# Tuning a nanobody against a NifU family protein

The target was a NifU family protein from Oscillibacter, or possibly one domain of it. Its site was a largely helical surface with both hydrophobic and polar side chains.

Target sequence: MEKRVKDLIAEINSFTSEGGFSVKFIALTAENVVKLRLEGPEVAAAQATMKSVIEQMAKTYMPEISGLEFV

Starting nanobody (VHH): QVQLVESGGGLVQAGGSLRLSCAASGATDGIILYTWFRQAPGKEREFVAAVVVGDGITTYLPSVKGRFTISRDNAKNTVYLQMSSLKPEDTAVYYCGGLELLPGGRRLLAYYWGQGTQVTVSS

Folding the sequences together gives this model.
């Protein structure tokens, strides 16, 4: 599961790099919560959008993920 | 297979308004995010705005927040960028982008870009 999460993040990073953003995988908890860090300019403005996008991807490809947190 | 075509660019005086359109065609059902980026000569491409399909969450570059509005018309498969209070520093080529969730296979995502539309704001 962790490898699949990292692969998903790598795919979204190929898109976000055009805006100078990157998403870093931090951890996958025992409860299947994925912890991420968004890096880049004006990161606070982008977090809600990125969270929504990654949640939709997870629901589609990895329904076993129980939650998503930016740290 | 998604095609994005921008339109609505042009020359406008500072303080003026323009509405950009991005027509999406093809198999658009998998698109989860639409974006606008811009690129001025000699500068890197810059994020401007995004809208998430479904929940409608929007995000804006802080320097355009309150002046630009991204919106979407589902019936027309069209994304808009309403620009007001335009400034010379908004001069750039504006690109529409789309992020698609792919059905299974090696790749999970595809992203698409239009050809761009020029916006020039004169002082």
């Amino acid at each position: 599961m962790e490898k699949r999460v990292k692969d998903l993040i790598a795919e979204i990073n190929s898109f976000t790099s055009e805006g100078g953003f990157s998403v870093k995988f931090i951890a996958l908890t025992a409860e299947n919560v994925v912890k991420l860090r968004l890096e880049g300019p004006e990161v606070a403005a982008a977090q809600a959008t990125m969270k929504s996008v990654i949640e939709q991807m997870a629901k589609t490809y990895m329904p076993e993920i129980s939650g998503l947190e930016f740290v | 297979q998604v095609q994005l075509v921008e339109s609505g660019g042009g020359l406008v005086q500072a303080g003026g308004s323009l509405r950009l359109s991005c027509a999406a065609s093809g198999a658009t059902d998998g698109i989860i995010l639409y974006t606008w980026f811009r690129q001025a000569p000699g500068k890197e491409r810059e994020f401007v705005a995004a809208v998430v399909v479904g929940d409608g969450i929007t995000t804006y570059l802080p320097s355009v927040k309150g002046r630009f509005t991204i919106s979407r018309d589902n019936a027309k498969n069209t994304v808009y960028l309403q620009m007001s209070s335009l400034k010379p520093e908004d001069t750039a080529v504006y690109y529409c982008g789309g992020l698609e969730l792919l059905p299974g296979g090696r790749r999970l995502l595809a992203y698409y870009w239009g050809q761009g539309t020029q916006v020039t704001v004169s002082s």

The nanobody initially placed CDR1 against target Phe15 and Val53, CDR2 along the helix bearing Thr49, and CDR3 across Glu11, Met57 and Tyr61. Numbering is sequential along each chain and follows no antibody scheme.

All structures were computer models, and effects on binding were predicted from those interfaces rather than measured. Each design mutated the running best, initially the starting nanobody.

## 1. Position 54

Glycine 54, a CDR2 residue without steady target contact, was mutated to serine. The ranking hardly moved. Serine hydrogen-bonded to target Gln56, but binder Val53 lost its backbone bond to that residue and binder Arg45 its salt bridge with target Glu18, perhaps cancelling the gain.

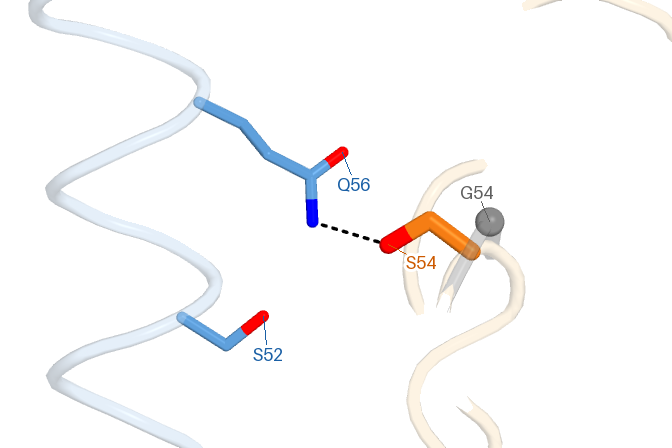
Glycine 54 (gray) to serine (orange), with target Ser52 and Gln56 (blue). Dashes in these pictures mark polar contacts in a single prediction; the text counts only contacts that most of the models share.

## 2. Positions 33 and 109

This design changed leucine 33, against target Phe15 and Val53, to tyrosine, and leucine 109, against Glu11, Ile12 and Met57, to valine. The modelled interaction stayed about as strong. Tyrosine touched target Met50 and Val53, and valine Phe15 and Met57, suggesting an even exchange of contacts.

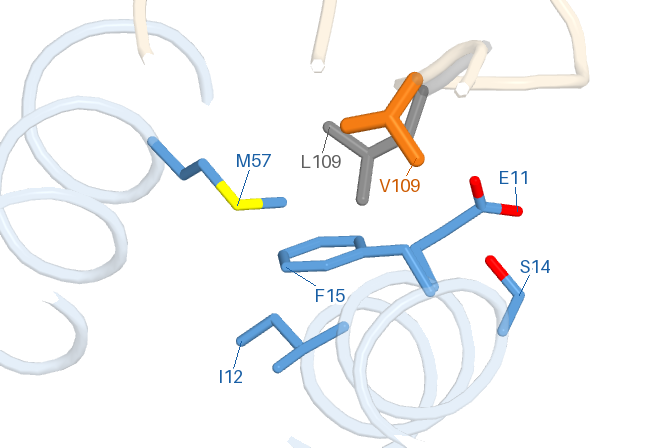
Leucine 109 to valine, with target Glu11, Ile12, Ser14, Phe15 and Met57.

## 3. Positions 57, 101 and 111

The mutations were isoleucine 57 (on target Ala48) to phenylalanine, leucine 101 (on Met57 and Tyr61) to glutamate, and tyrosine 111 (on Phe15) to tryptophan. The design ranked far lower. It could not be placed reliably on the target, leaving the cause unresolved.

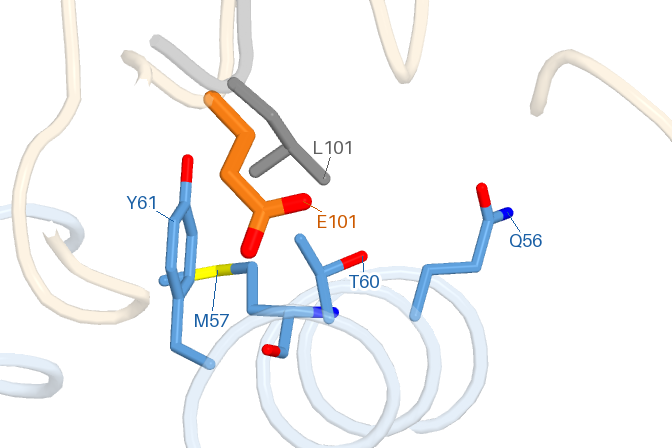
Leucine 101 to glutamate, overlaid on the earlier pose, with target Gln56, Met57, Thr60 and Tyr61.

## 4. Position 101

In CDR3, leucine 101, which rested on target Met57 and Tyr61, was changed to tryptophan. Predicted binding was little altered. The ring kept both partners, reached target Leu8 and hydrogen-bonded to Thr60. However, binder Leu102 and Leu108 lost their backbone bonds to target Tyr61, possibly the price of its bulk.

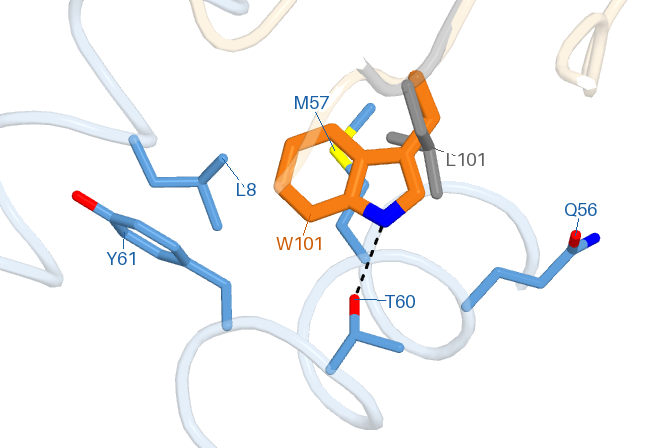
Leucine 101 to tryptophan, with target Leu8, Gln56, Met57, Thr60 and Tyr61.

## 5. Position 57

Isoleucine 57 in CDR2, lying against target Ala48, went to leucine. The design ranked about level. Leucine met the same alanine, so these similarly sized hydrophobic residues seemed interchangeable here.

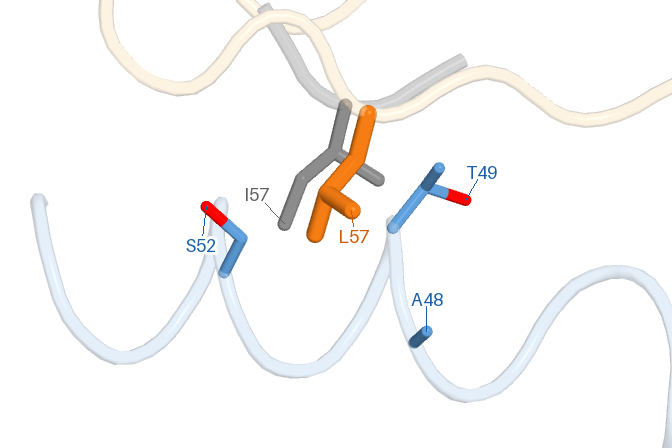
Isoleucine 57 to leucine, with target Ala48, Thr49 and Ser52.

## 6. Positions 107 and 110

Arginine 107, which grazed target Glu11, was mutated to lysine, and alanine 110, without a steady partner, to serine. By the model, binding was about as likely as before. Neither replacement gained a contact, which probably explains the tolerance.

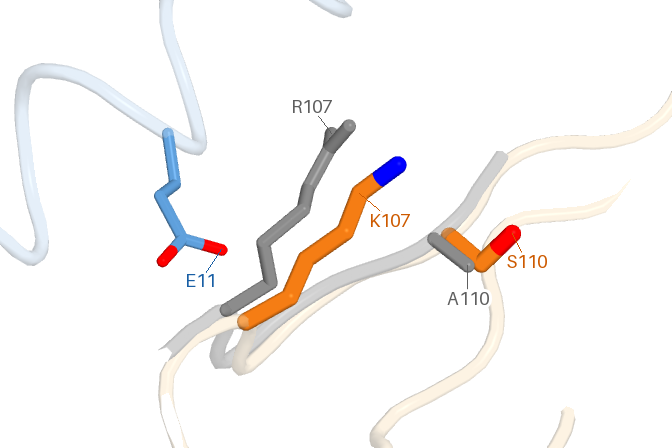
Arginine 107 to lysine and alanine 110 to serine, with target Glu11.

## 7. Position 109

Leucine 109 to valine was tested alone. The leucine had touched target Glu11, Ile12 and Met57, with a backbone hydrogen bond to Glu11. The ranking was essentially unchanged. Valine retained only target Met57, suggesting that the longer side chain was dispensable.

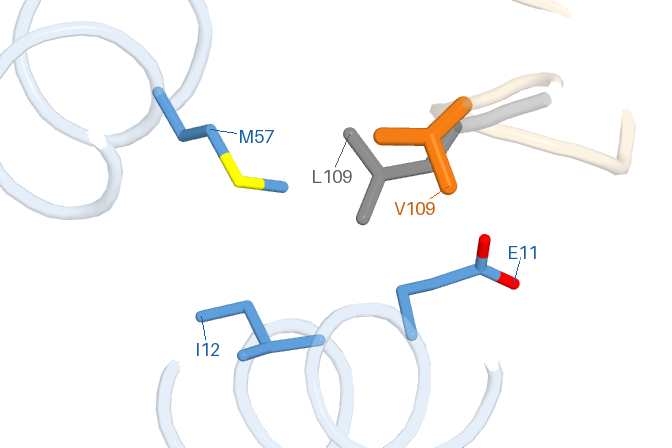
Leucine 109 to valine, with target Glu11, Ile12 and Met57.

## 8. Positions 33 and 108

Leucine 33 and leucine 108 were both mutated to tyrosine. The first had touched target Phe15 and Val53; the second had held Glu11 and Tyr61 through packing and backbone hydrogen bonds. The design ranked higher and became the running best.

Both rings preserved those contacts. Binder Tyr33 added target Thr49 and Met50, while binder Tyr108 added target Asp7 and Leu8. Broader coverage of the helices probably helped, though neither mutation was tested alone.

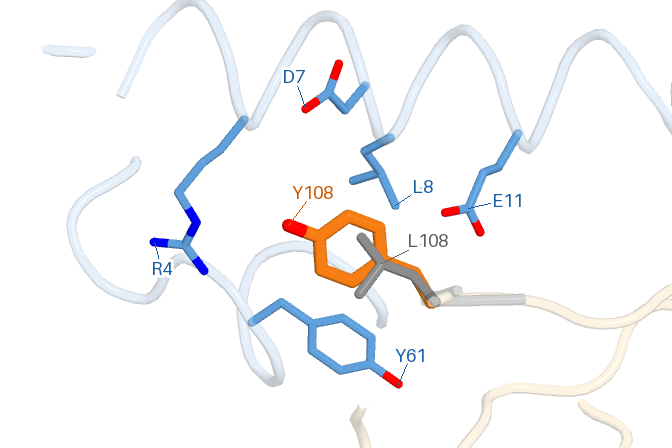
Leucine 108 to tyrosine, with target Arg4, Asp7, Leu8, Glu11 and Tyr61.

## 9. Positions 57, 58 and 109

This design combined isoleucine 57 (on target Ala48 and Thr49) to leucine, threonine 58 (skimming Thr49) to isoleucine, and leucine 109 (on Glu11, Ile12 and Met57) to valine. The modelled interaction got far stronger, and all three were carried forward.

Their own contacts changed little, although valine lost target Ile12. Elsewhere, binder Ile32 gained packing against target Val53 and Met57, and binder Thr59 regained a hydrogen bond to the backbone of target Ala45. The mutations at 57 and 109 had each been neutral in the starting nanobody, so position 58 or the combination may have improved the overall fit.

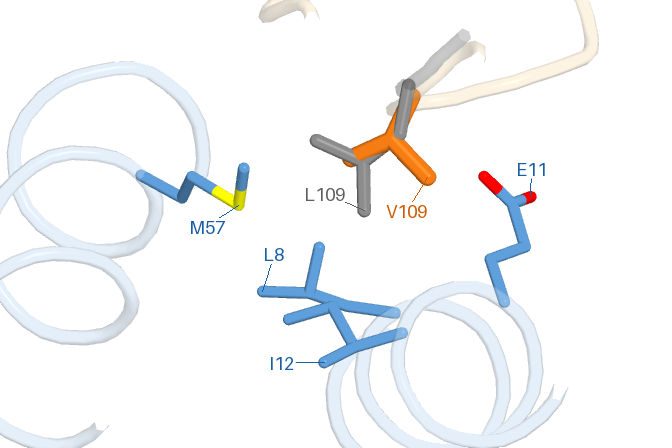
Leucine 109 to valine, with target Leu8, Glu11, Ile12 and Met57.

## 10. Positions 58, 97 and 108

Isoleucine 58 went to leucine, glycine 97 to isoleucine, and tyrosine 108 to histidine. The first two had only brushed target Thr49 and Phe15, respectively; the tyrosine had spanned Asp7, Leu8, Glu11, Tyr61 and Met62. The result was expected to be a far weaker binder.

Histidine added a hydrogen bond to target Glu11 but lost Asp7 and Met62, and binder Ile97 found no steady partner. Reduced coverage or crowding at the base of CDR3 could have been responsible.

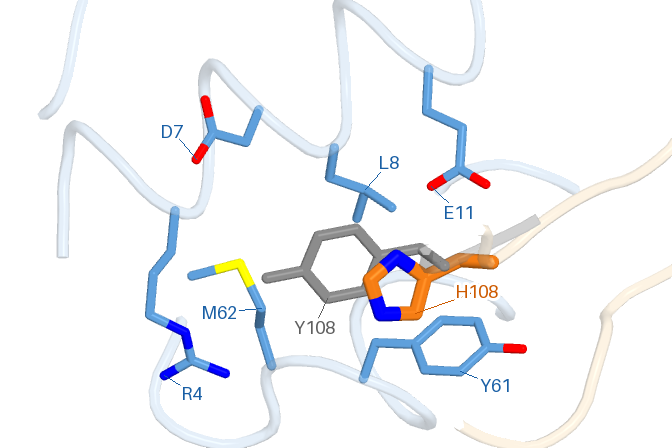
Tyrosine 108 to histidine, with target Arg4, Asp7, Leu8, Glu11, Tyr61 and Met62.

## 11. Position 101

Leucine 101, now against target Met57, Thr60 and Tyr61, was mutated to lysine. By the model, this design was more likely to bind, making it the running best.

Lysine still lay against target Met57 and Tyr61, and it hydrogen-bonded to Thr60. Tryptophan had also bonded there, but lysine's slender carbon chain and polar tip apparently managed it without sacrificing neighbouring backbone bonds.

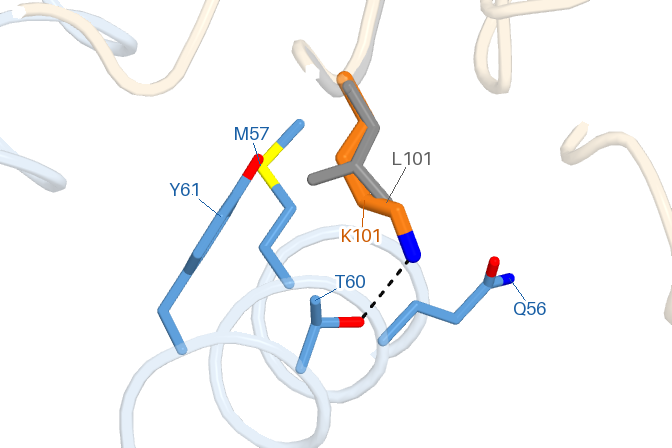
Leucine 101 to lysine, with target Gln56, Met57, Thr60 and Tyr61.

## 12. Positions 98, 99 and 100

The CDR3 mutations were glycine 98 (grazing target Phe15) to leucine, leucine 99 (against Ile12, Phe15 and Met57) to phenylalanine, and glutamate 100 (grazing Met57) to aspartate. The modelled interaction became much weaker. Phenylalanine kept target Phe15 but exchanged Ile12 and Met57 for Val53, while binder Phe37 and Arg45 lost packing against target Glu18. Extra bulk may have shifted the nanobody.

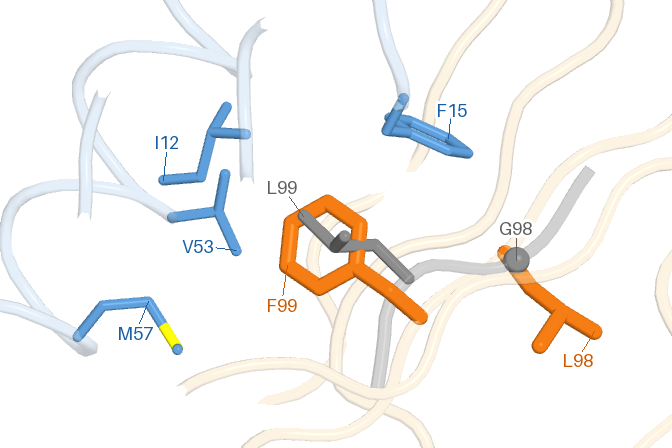
Leucine 99 to phenylalanine and glycine 98 to leucine, with target Ile12, Phe15, Val53 and Met57.

## 13. Positions 57, 59 and 111

Leucine 57 and threonine 59 were changed to glutamine, and tyrosine 111 to lysine. The first two had covered target Ala48 and Thr49, with threonine hydrogen-bonding to Ala45 and Thr49; tyrosine had contacted Ser14, Phe15 and Glu18. This design ranked lower.

Lysine formed a salt bridge with target Glu18, but binder Gln59 lost the bond to the backbone of target Ala45. Compact threonine may fit that helix better, though its effect was not isolated.

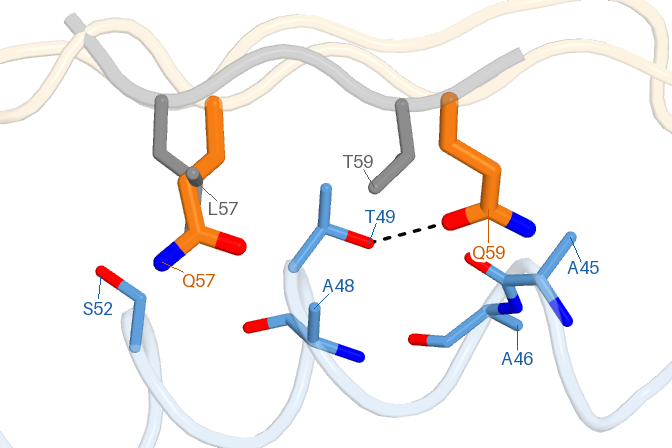
Threonine 59 and leucine 57 to glutamine, with target Ala45, Ala46, Ala48, Thr49 and Ser52.

## 14. Positions 32, 57 and 58

Isoleucine 32 (on target Val53 and Met57) went to threonine, leucine 57 (on Ala48 and Thr49) to valine, and isoleucine 58 (skimming Thr49) to leucine. Binding became far less likely, by the model. No dependable complex emerged, so lost hydrophobic packing is only a possible explanation.

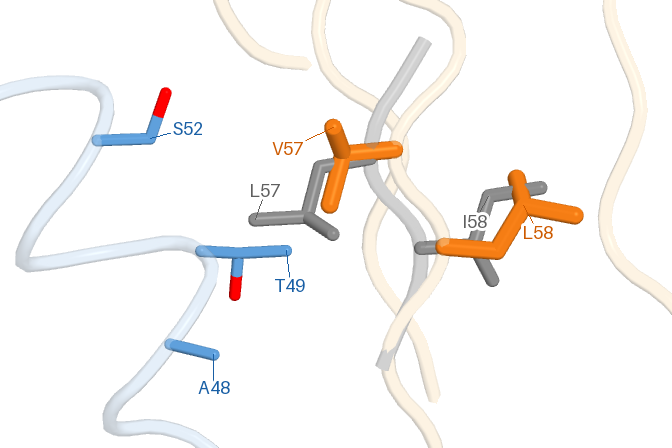
Leucine 57 to valine and isoleucine 58 to leucine, overlaid on the earlier pose, with target Ala48, Thr49 and Ser52.

## 15. Position 99

Leucine 99, seated against target Ile12, Phe15 and Met57, was mutated to threonine. That change alone ranked far lower and left the binding geometry uncertain. A shorter, polar side chain probably could not fill this hydrophobic patch.

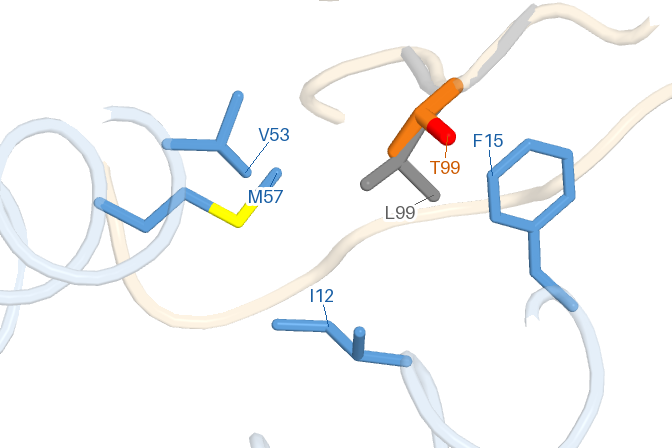
Leucine 99 to threonine, overlaid on the earlier pose, with target Ile12, Phe15, Val53 and Met57.

## 16. Position 98

Glycine 98, in marginal contact with target Phe15, was changed to asparagine. A weaker binder was predicted. Asparagine's contact was equally marginal, so contacts did not explain the decline; the loop may need glycine's small size or backbone freedom.

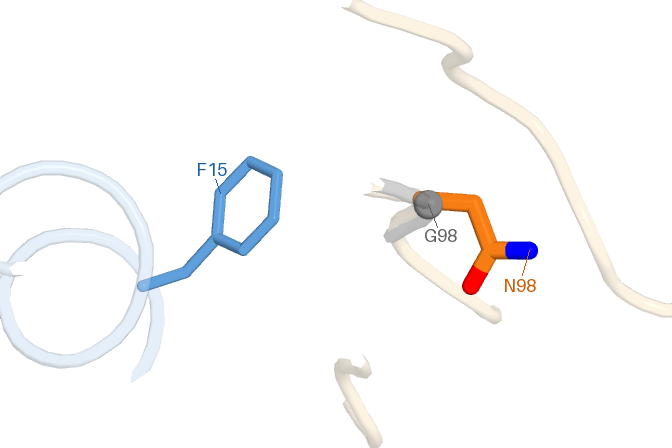
Glycine 98 to asparagine, with target Phe15.

## 17. Positions 32, 50 and 97

This design took isoleucine 32 (on target Val53 and Met57) to leucine, alanine 50 (on Thr49) to histidine, and glycine 97 (brushing Phe15) to valine. It ranked much lower. Enlarging two small residues may have caused crowding, but there was no trustworthy complex to inspect.

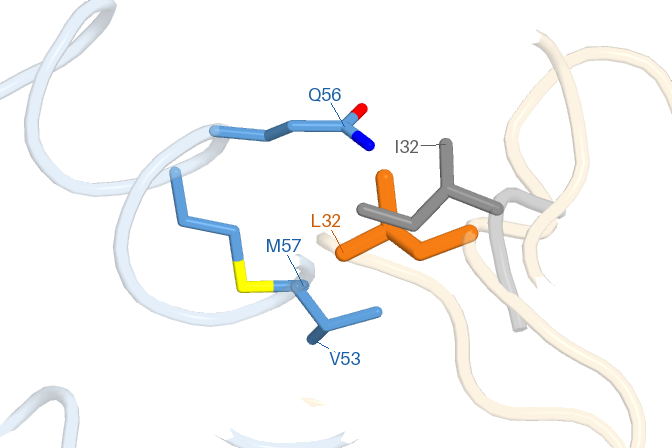
Isoleucine 32 to leucine, overlaid on the earlier pose, with target Val53, Gln56 and Met57.

## 18. Positions 33, 35 and 111

Tyrosine 33 was mutated to arginine, threonine 35 to aspartate, and tyrosine 111 to histidine. All had touched target Phe15, with tyrosine 33 also covering Thr49, Met50 and Val53. The design was expected to bind far more weakly. Its placement was unresolved, plausibly because charges suited this largely nonpolar surface poorly.

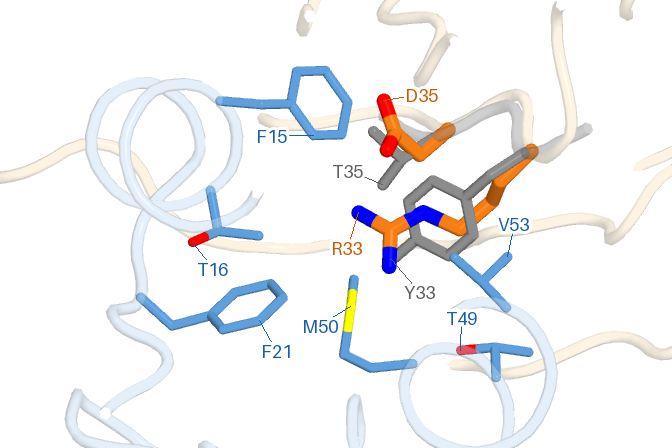
Tyrosine 33 to arginine and threonine 35 to aspartate, overlaid on the earlier pose, with target Phe15, Thr16, Phe21, Thr49, Met50 and Val53.

## 19. Positions 32 and 98

Isoleucine 32, against target Val53 and Met57, went to valine, and glycine 98, grazing Phe15, to glutamine. The modelled interaction got far weaker. No reliable arrangement was found; replacing this glycine may again have hurt, although the shorter valine could have contributed.

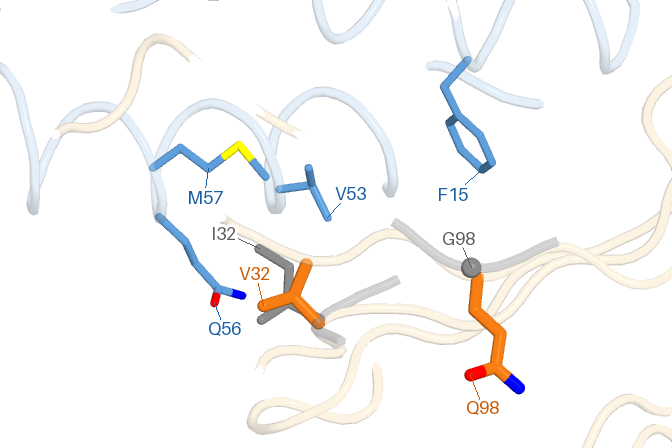
Isoleucine 32 to valine and glycine 98 to glutamine, overlaid on the earlier pose, with target Phe15, Val53, Gln56 and Met57.

## What the predictions favor

Design 11 was the overall best, ranking far higher than the start with a confidently predicted interface. Its accumulated mutations gave the nanobody Tyr33, Leu57, Ile58, Lys101, Tyr108 and Val109.

Final sequence: QVQLVESGGGLVQAGGSLRLSCAASGATDGIIYYTWFRQAPGKEREFVAAVVVGDGLITYLPSVKGRFTISRDNAKNTVYLQMSSLKPEDTAVYYCGGLEKLPGGRRYVAYYWGQGTQVTVSS

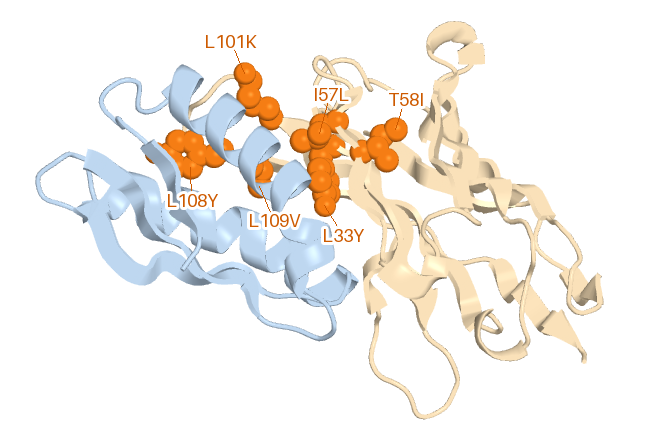
The final complex, with the target pale blue, the binder pale orange and mutated side chains as orange spheres.

The predictions favor hydrophobic cover over target Ile12, Phe15, Val53 and Met57, supplied by binder Ile32, Tyr33 and Leu99. The evidence was most direct for Leu99.

Around that centre, they favor side chains that combine packing with hydrogen bonding: binder Thr59 at target Ala45 and Thr49, binder Lys101 at target Thr60, and binder Tyr111 at target Phe15 and Glu18. A broad tyrosine appears to suit binder position 108, with the CDR3 backbone bonded to target Glu11 and Tyr61, while aliphatic residues suit binder positions 57, 58 and 109.

The predictions argue against replacing binder Gly98 or putting a short polar residue at 99. More tentatively, because those mutations came in groups, they disfavor bulk at binder positions 50 and 97, charge at 33 and 35, and shortening at 32.